Tuning a minibinder against a plant diphosphoinositol-polyphosphate diphosphatase

The target, a diphosphoinositol-polyphosphate diphosphatase from Pentapetalae, has this sequence: MSLVLDLEEDCDDHILLPPTNFYAVEHNCIYRSGFPQPTNFSFLNSLNLRSIIYLCPEPYPKANVEFLRINNINLFQFRIDGTKEVISSDIITEALRVIIDVRNHPVLIHCKRGKHRTGCLVGCLRKLQKWCLSDVVEEYKHFAGIKWRETDVKFLESFDVSCT

The starting binder, an 83-residue helical protein, has this one: MLEEFKRTYEKILEIFEEFRDTGSARTYRRLKRALVKLAKAIIAEIGSGAMTGEEREEALDLEEQIVELFEMGEERAEEVARQ

A model of the two together, with the target as the first chain:
Amino acid sequence: MSLVLDLEEDCDDHILLPPTNFYAVEHNCIYRSGFPQPTNFSFLNSLNLRSIIYLCPEPYPKANVEFLRINNINLFQFRIDGTKEVISSDIITEALRVIIDVRNHPVLIHCKRGKHRTGCLVGCLRKLQKWCLSDVVEEYKHFAGIKWRETDVKFLESFDVSCT
Amino acid sequence: MLEEFKRTYEKILEIFEEFRDTGSARTYRRLKRALVKLAKAIIAEIGSGAMTGEEREEALDLEEQIVELFEMGEERAEEVARQ
Repeated sequence: MSLVLDLEEDCDDHILLPPTNFYAVEHNCIYRSGFPQPTNFSFLNSLNLRSIIYLCPEPYPKANVEFLRINNINLFQFRIDGTKEVISSDIITEALRVIIDVRNHPVLIHCKRGKHRTGCLVGCLRKLQKWCLSDVVEEYKHFAGIKWRETDVKFLESFDVSCT
Repeated sequence: MLEEFKRTYEKILEIFEEFRDTGSARTYRRLKRALVKLAKAIIAEIGSGAMTGEEREEALDLEEQIVELFEMGEERAEEVARQ
């Protein structure tokens, strides 16, 4: 018999399902995740998002577009091919300018799994925030898991924040 | 913790099967709360840095299964509402 399943009744906010790989990068300002599905939209609404940074080259799905429209959320799409091992520093620089503009906060950053493209962008943000490189790489690897890429680490090492 | 999460997921599958079979609003509420509670526990454990890379990858896969099961619950609930 299961003694306690950790299934205690509580208020309705305990039925809002977060997207995969969800994390608050900066308290109440910057979030990251994998690809939000419609079942995650109530959770995203609870974050009071102003904007989403979408890093995939594919068009945002119709359900996600409608969610943004209803909730007046701005979409910033930066098309980064997930199969390419080399990420453009120009695209990352443009995305960083969106992130540091407080008028876009709260902002959610996501790609497909919330690992590589999201991790590179967040890692470059950490460099802008003056994190030492070892901490930047450690955070990137943490969210990428065993699928971390040496080319992503080299990108983080070489990214020039002075152009931002 | 990963094995505990997996065992909890297996128990939630039993709640889903009960909801699928009965359409009970109480069972549906139990299902949703259980899935959300488990998802938040996994997120917290991943964020803590306590997992190995392989364990974290399995935990992320489990998060995906939770999302899928939640969607299946929503689909079943819509079917019940039409009856």

The site centres on a target loop running from D13 to F22, flanked by Q37 and T39, the basic R113 and K115, and the stretch from H142 to K147. The binder meets it with helices 2 and 3. Nothing here was tested in a laboratory: all structures and outcomes are computed. Each round is compared with the parent sequence, the best design up to that point.

What happens with K37->N in helix 2 and I66->F in helix 3? The pair ranks far worse, and the complex can no longer be modelled reliably. K37 had no stable partner and I66 only grazed target L17, so lost contacts explain little, and neither mutation can be singled out.

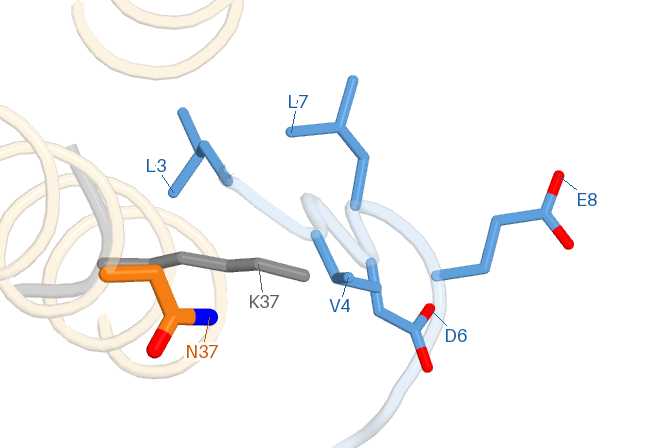
K37->N near target L3, V4, D6, L7 and E8, with the old side chain gray, the new one orange and the target blue. These views use one predicted model apiece and draw its polar contacts as dashes; the text goes by what most predictions agree on, which may be fewer bonds.

How does K32->I in helix 2 fare? The predicted effect is strongly negative. K32 lay against target I15, whereas the variant has no dependable placement. Isoleucine might seem a natural partner for I15, but lysine's reach and flexibility may matter more.

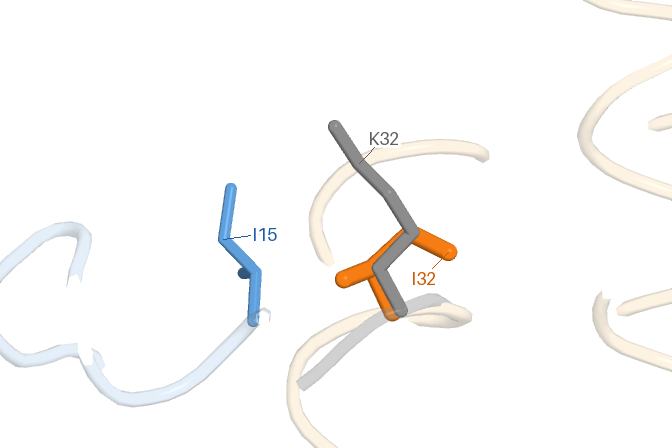
K32->I beside target I15, with the variant laid onto the parent's pose.

What about L35->V in helix 2 with I66->S in helix 3? This ranks far worse, leaving the binding mode uncertain. Both original residues only brushed target L17. Shrinking them may undermine the binder's own packing, though their effects cannot be separated.

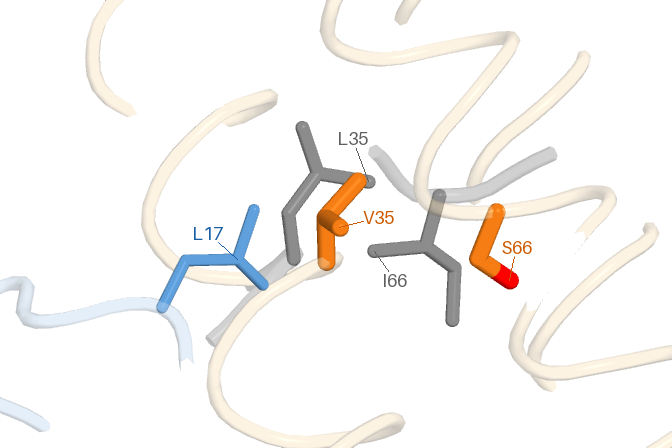
L35->V and I66->S near target L17.

Does K11->R in helix 1 change anything? The ranking stays about the same. Neither side chain makes lasting contact with the target, and the positive charge is preserved.

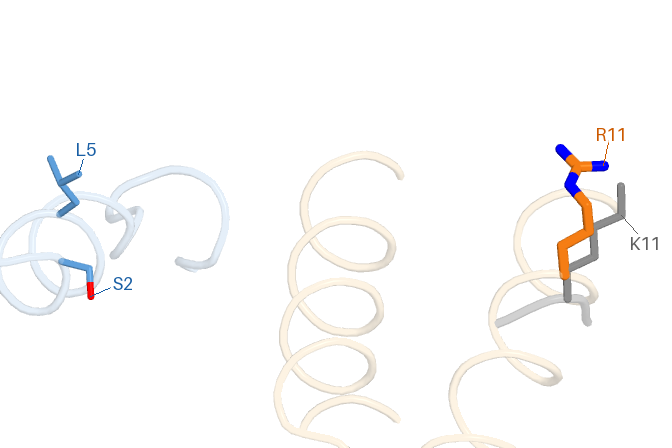
K11->R with target S2 and L5.

What follows from I46->V in helix 2 and D61->N in helix 3? The modelled interface improves greatly, and this becomes the parent sequence. V46 keeps the backbone hydrogen bond to target H142 and now also packs against it, while N61 gives up a salt bridge to target R113. Elsewhere, binder R56 leaves H142 and binder R33 settles against target H14. The smaller valine may allow a closer fit, but either mutation could be responsible.

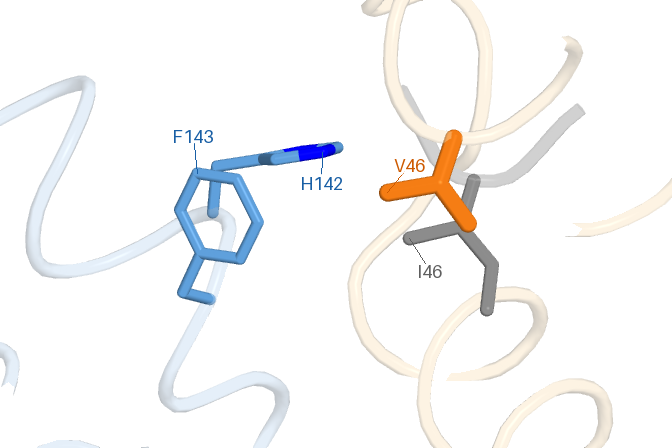
I46->V beside target H142 and F143.

How do K11->E in helix 1 and L60->S in helix 3 perform? The design is predicted to bind more weakly. Position 11 stays clear of the target. L60 packed against target N21, whereas the short, polar serine loses that contact and only skims target K115.

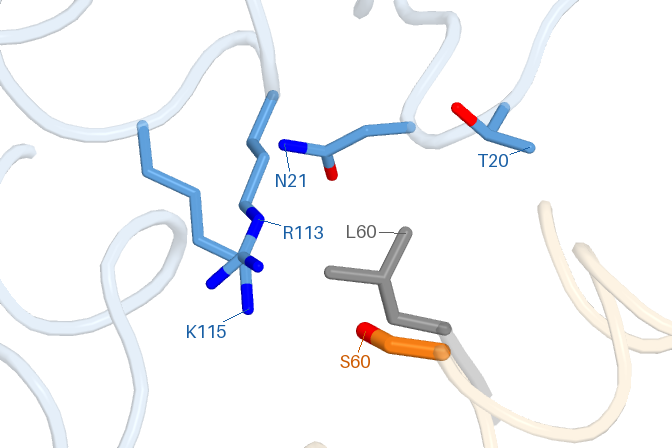
L60->S among target T20, N21, R113 and K115.

And K11->E alone? The predicted effect is neutral, and there is still no steady target contact. Since this charge reversal is tolerated, L60->S probably caused the previous decline.

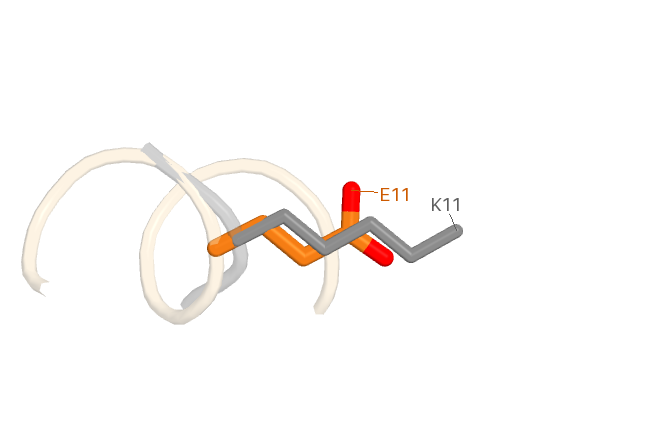
K11->E, with no target residue close enough to draw.

What if K11->E is paired with K40->F in helix 2? The design ranks about level with the parent sequence, which is kept. Position 40 trades a hydrogen bond to the backbone of target D13 for packing against target P18 and F43, and binder R33 loses target H14. The gains and losses seem to cancel.

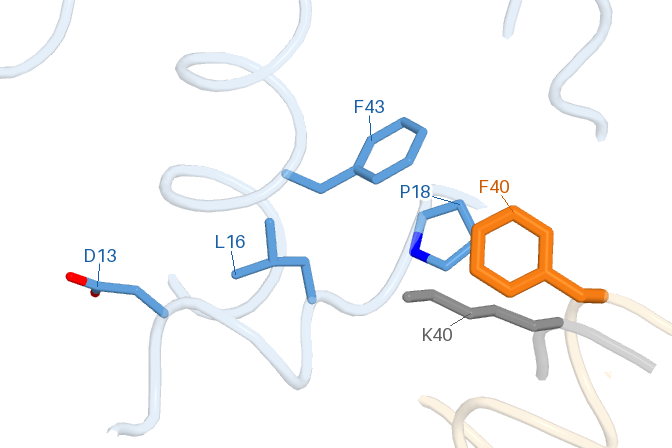
K40->F with target D13, L16, P18 and F43.

What comes of I43->L in helix 2 with G53->D in helix 3? The modelled interface deteriorates sharply. L43 keeps target P18 and F22 and adds N21 and Y23, including a backbone hydrogen bond to Y23, while D53 presses on target I146. However, binder V46 loses its packing on target H142, and binder R56 its hydrogen bond to target N21. A charge beside the nonpolar I146 could be costly, as could leucine's different shape; this round cannot distinguish them.

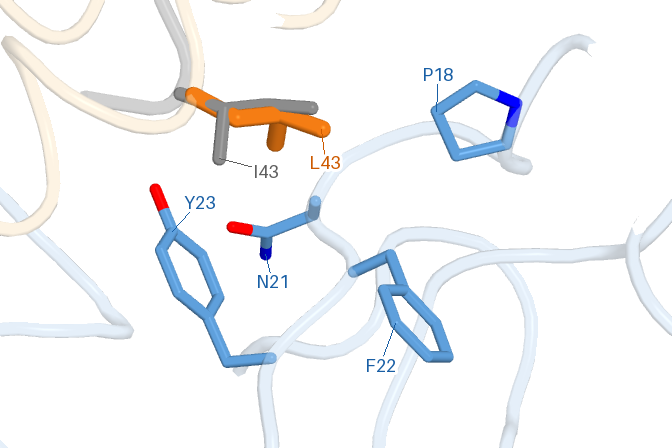
I43->L among target P18, N21, F22 and Y23.

How does R56->V in helix 3 turn out? It ranks better and joins the parent sequence. Arginine's hydrogen bond to target N21 gives way to valine packing on target G145. Binder E54 now reaches target I146, although binder V46 stops packing on H142. Glycine leaves its backbone exposed, and a compact nonpolar side chain plausibly fits there better than a long, charged one.

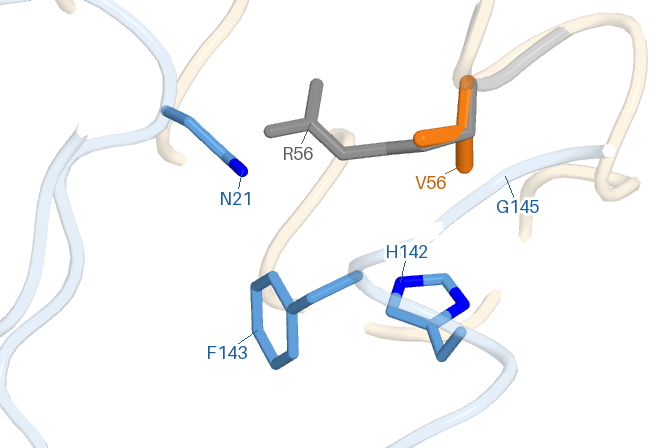
R56->V with target N21, H142, F143 and G145.

What does E71->T in helix 3 do? The predicted effect is positive, so the mutation is carried forward. Glutamate rested against target T39, which threonine hardly reaches. The contacts do not explain the gain, though removing a negative charge near binder E74 might help.

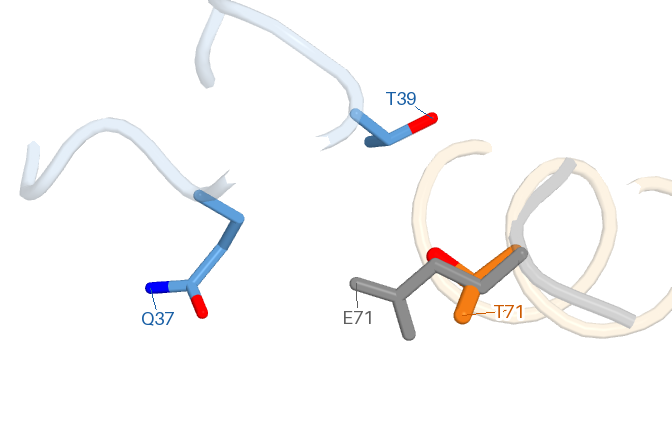
E71->T near target Q37 and T39.

How does the design respond to E63->L in helix 3? It ranks far worse, with no trustworthy model of the complex. E63 packed on target T20 and hydrogen-bonded to the backbone of N21. Leucine's side chain cannot form that bond, which suggests that this polar contact anchors the binder.

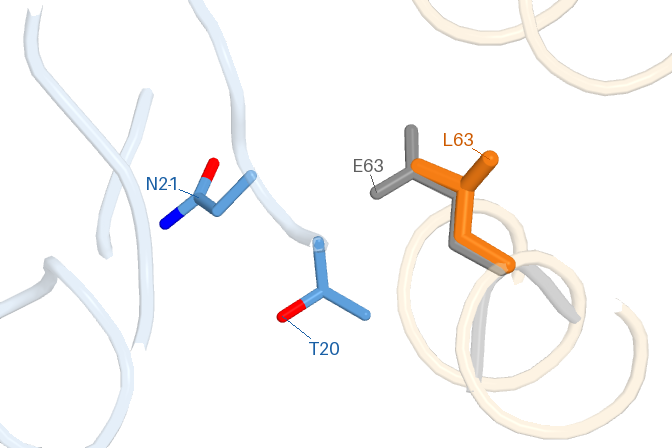
E63->L beside target T20 and N21, with the variant laid onto the parent's pose.

What is the effect of K40->R in helix 2? The ranking hardly moves, and lysine stays. Arginine retains the hydrogen bond to the backbone of target D13 but loses the packing on P18. Binder E57 gains a hydrogen bond to the backbone of target I146, and binder E74 packs on target T39, without net benefit.

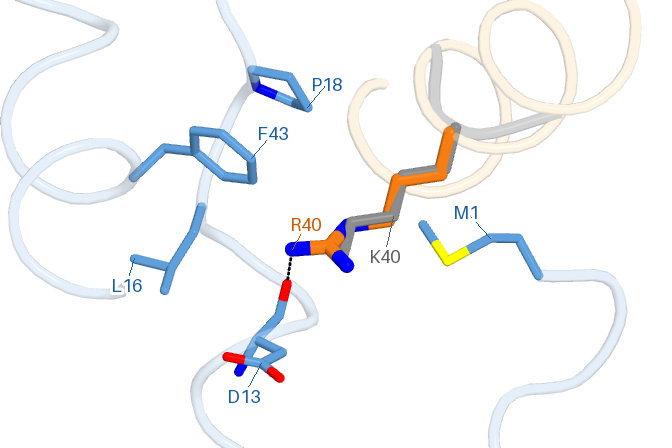
K40->R with target M1, D13, L16, P18 and F43.

Where does R33->L in helix 2 lead? Predicted binding is essentially unchanged, so it is not adopted. Leucine keeps target H14 and adds I15, which binder F70 also reaches, and E57 again bonds to the I146 backbone. Perhaps offsetting this, binder V36 loses target H14 and binder K40 loses its bond to target D13.

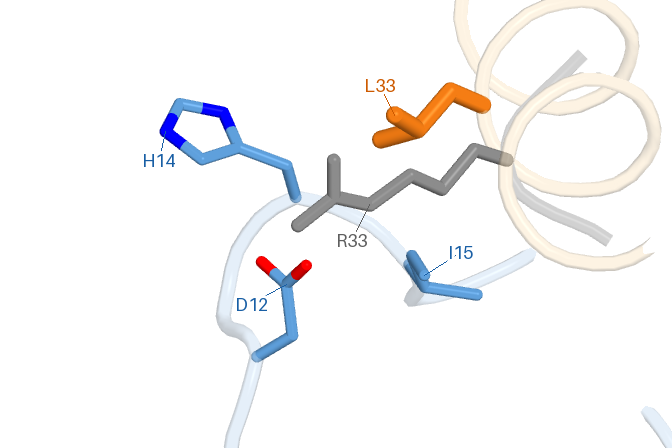
R33->L near target D12, H14 and I15.

What about I43->V in helix 2? It ranks about the same, and isoleucine is retained. Valine covers the same target residues, P18 and F22, while binder A39 gains contact with P18 and the E57 bond to I146 reappears. Either beta-branched side chain seems adequate for this nonpolar patch.

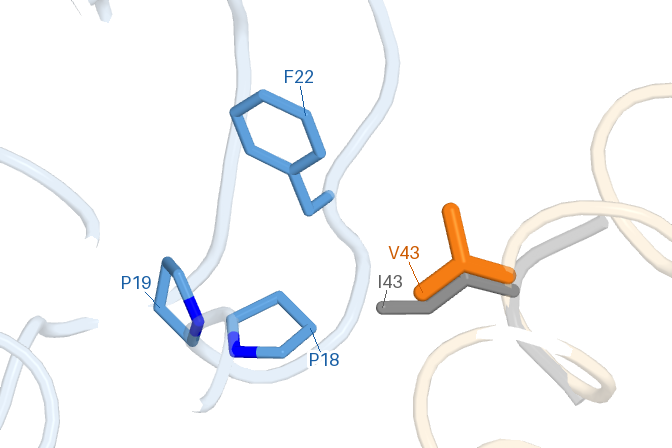
I43->V beside target P18, P19 and F22.

How does V56->E in helix 3 compare? The variant is predicted to bind more weakly. Glutamate exchanges the packing on target G145 for a hydrogen bond to H142. Binder I43 and V46 pick up target Y23, V46 loses target F143, and binder E57 gains a salt bridge to target R113. Valine has now outranked both charged residues here, supporting a preference for something small and nonpolar.

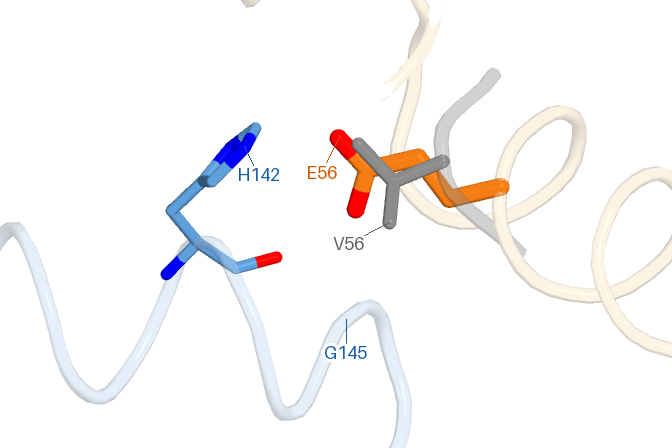
V56->E with target H142 and G145.

What results from L35->M in helix 2 with E74->S in helix 3? The modelled interface deteriorates. Methionine grazes target L17 just as leucine did, while serine loses the hydrogen bond to target T39, and binder V67 gains contact with target Q37. The lost bond is a plausible cause, but methionine may contribute.

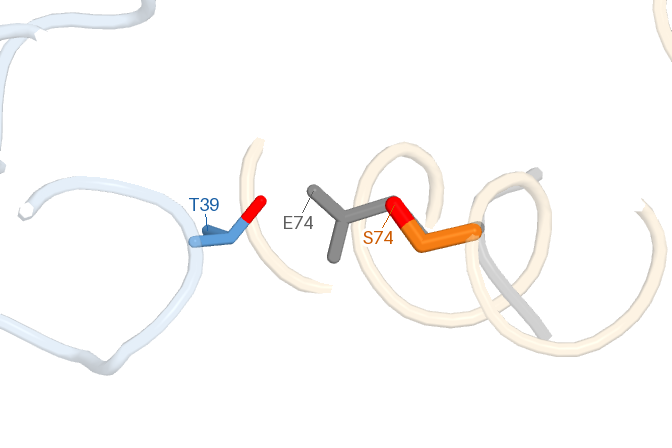
E74->S beside target T39.

The best design carries I46->V, D61->N, R56->V and E71->T, and ranks far better than the start, with a confidently modelled interface: MLEEFKRTYEKILEIFEEFRDTGSARTYRRLKRALVKLAKAIIAEVGSGAMTGEEVEEALNLEEQIVELFTMGEERAEEVARQ

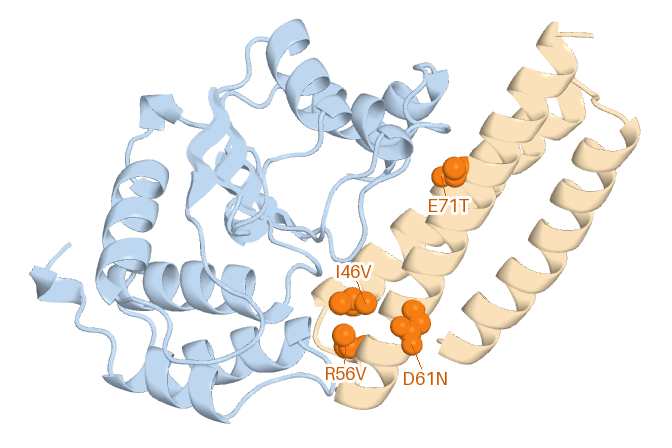
The final complex, with the target pale blue, the binder pale orange and side chains that differ from the start as orange spheres.

The predictions favor a binder that covers the target's loop with nonpolar side chains: V36 across H14 to L17, V67 and F70 on L17, isoleucine or valine at 43 on P18 and F22, and L60 on N21. Near target H142 to G145 they favor compact residues, with valine at 56 and probably at 46, although the latter arrived together with N61.

They also favor keeping lysine at 32 against target I15, E63 bonded to the target's N21 backbone and, less certainly, E74 bonded to target T39, with threonine preferred to glutamate at 71. Binder E57 pairs with target K115 and K147 but was never varied. Positions 11, 33 and 40 tolerate the replacements tried. The changes to avoid are isoleucine at 32, leucine at 63, a charge at 56 and serine at 60, with caution at 35 and 66 and over L43 combined with D53. Extra contacts alone do not ensure tighter predicted binding.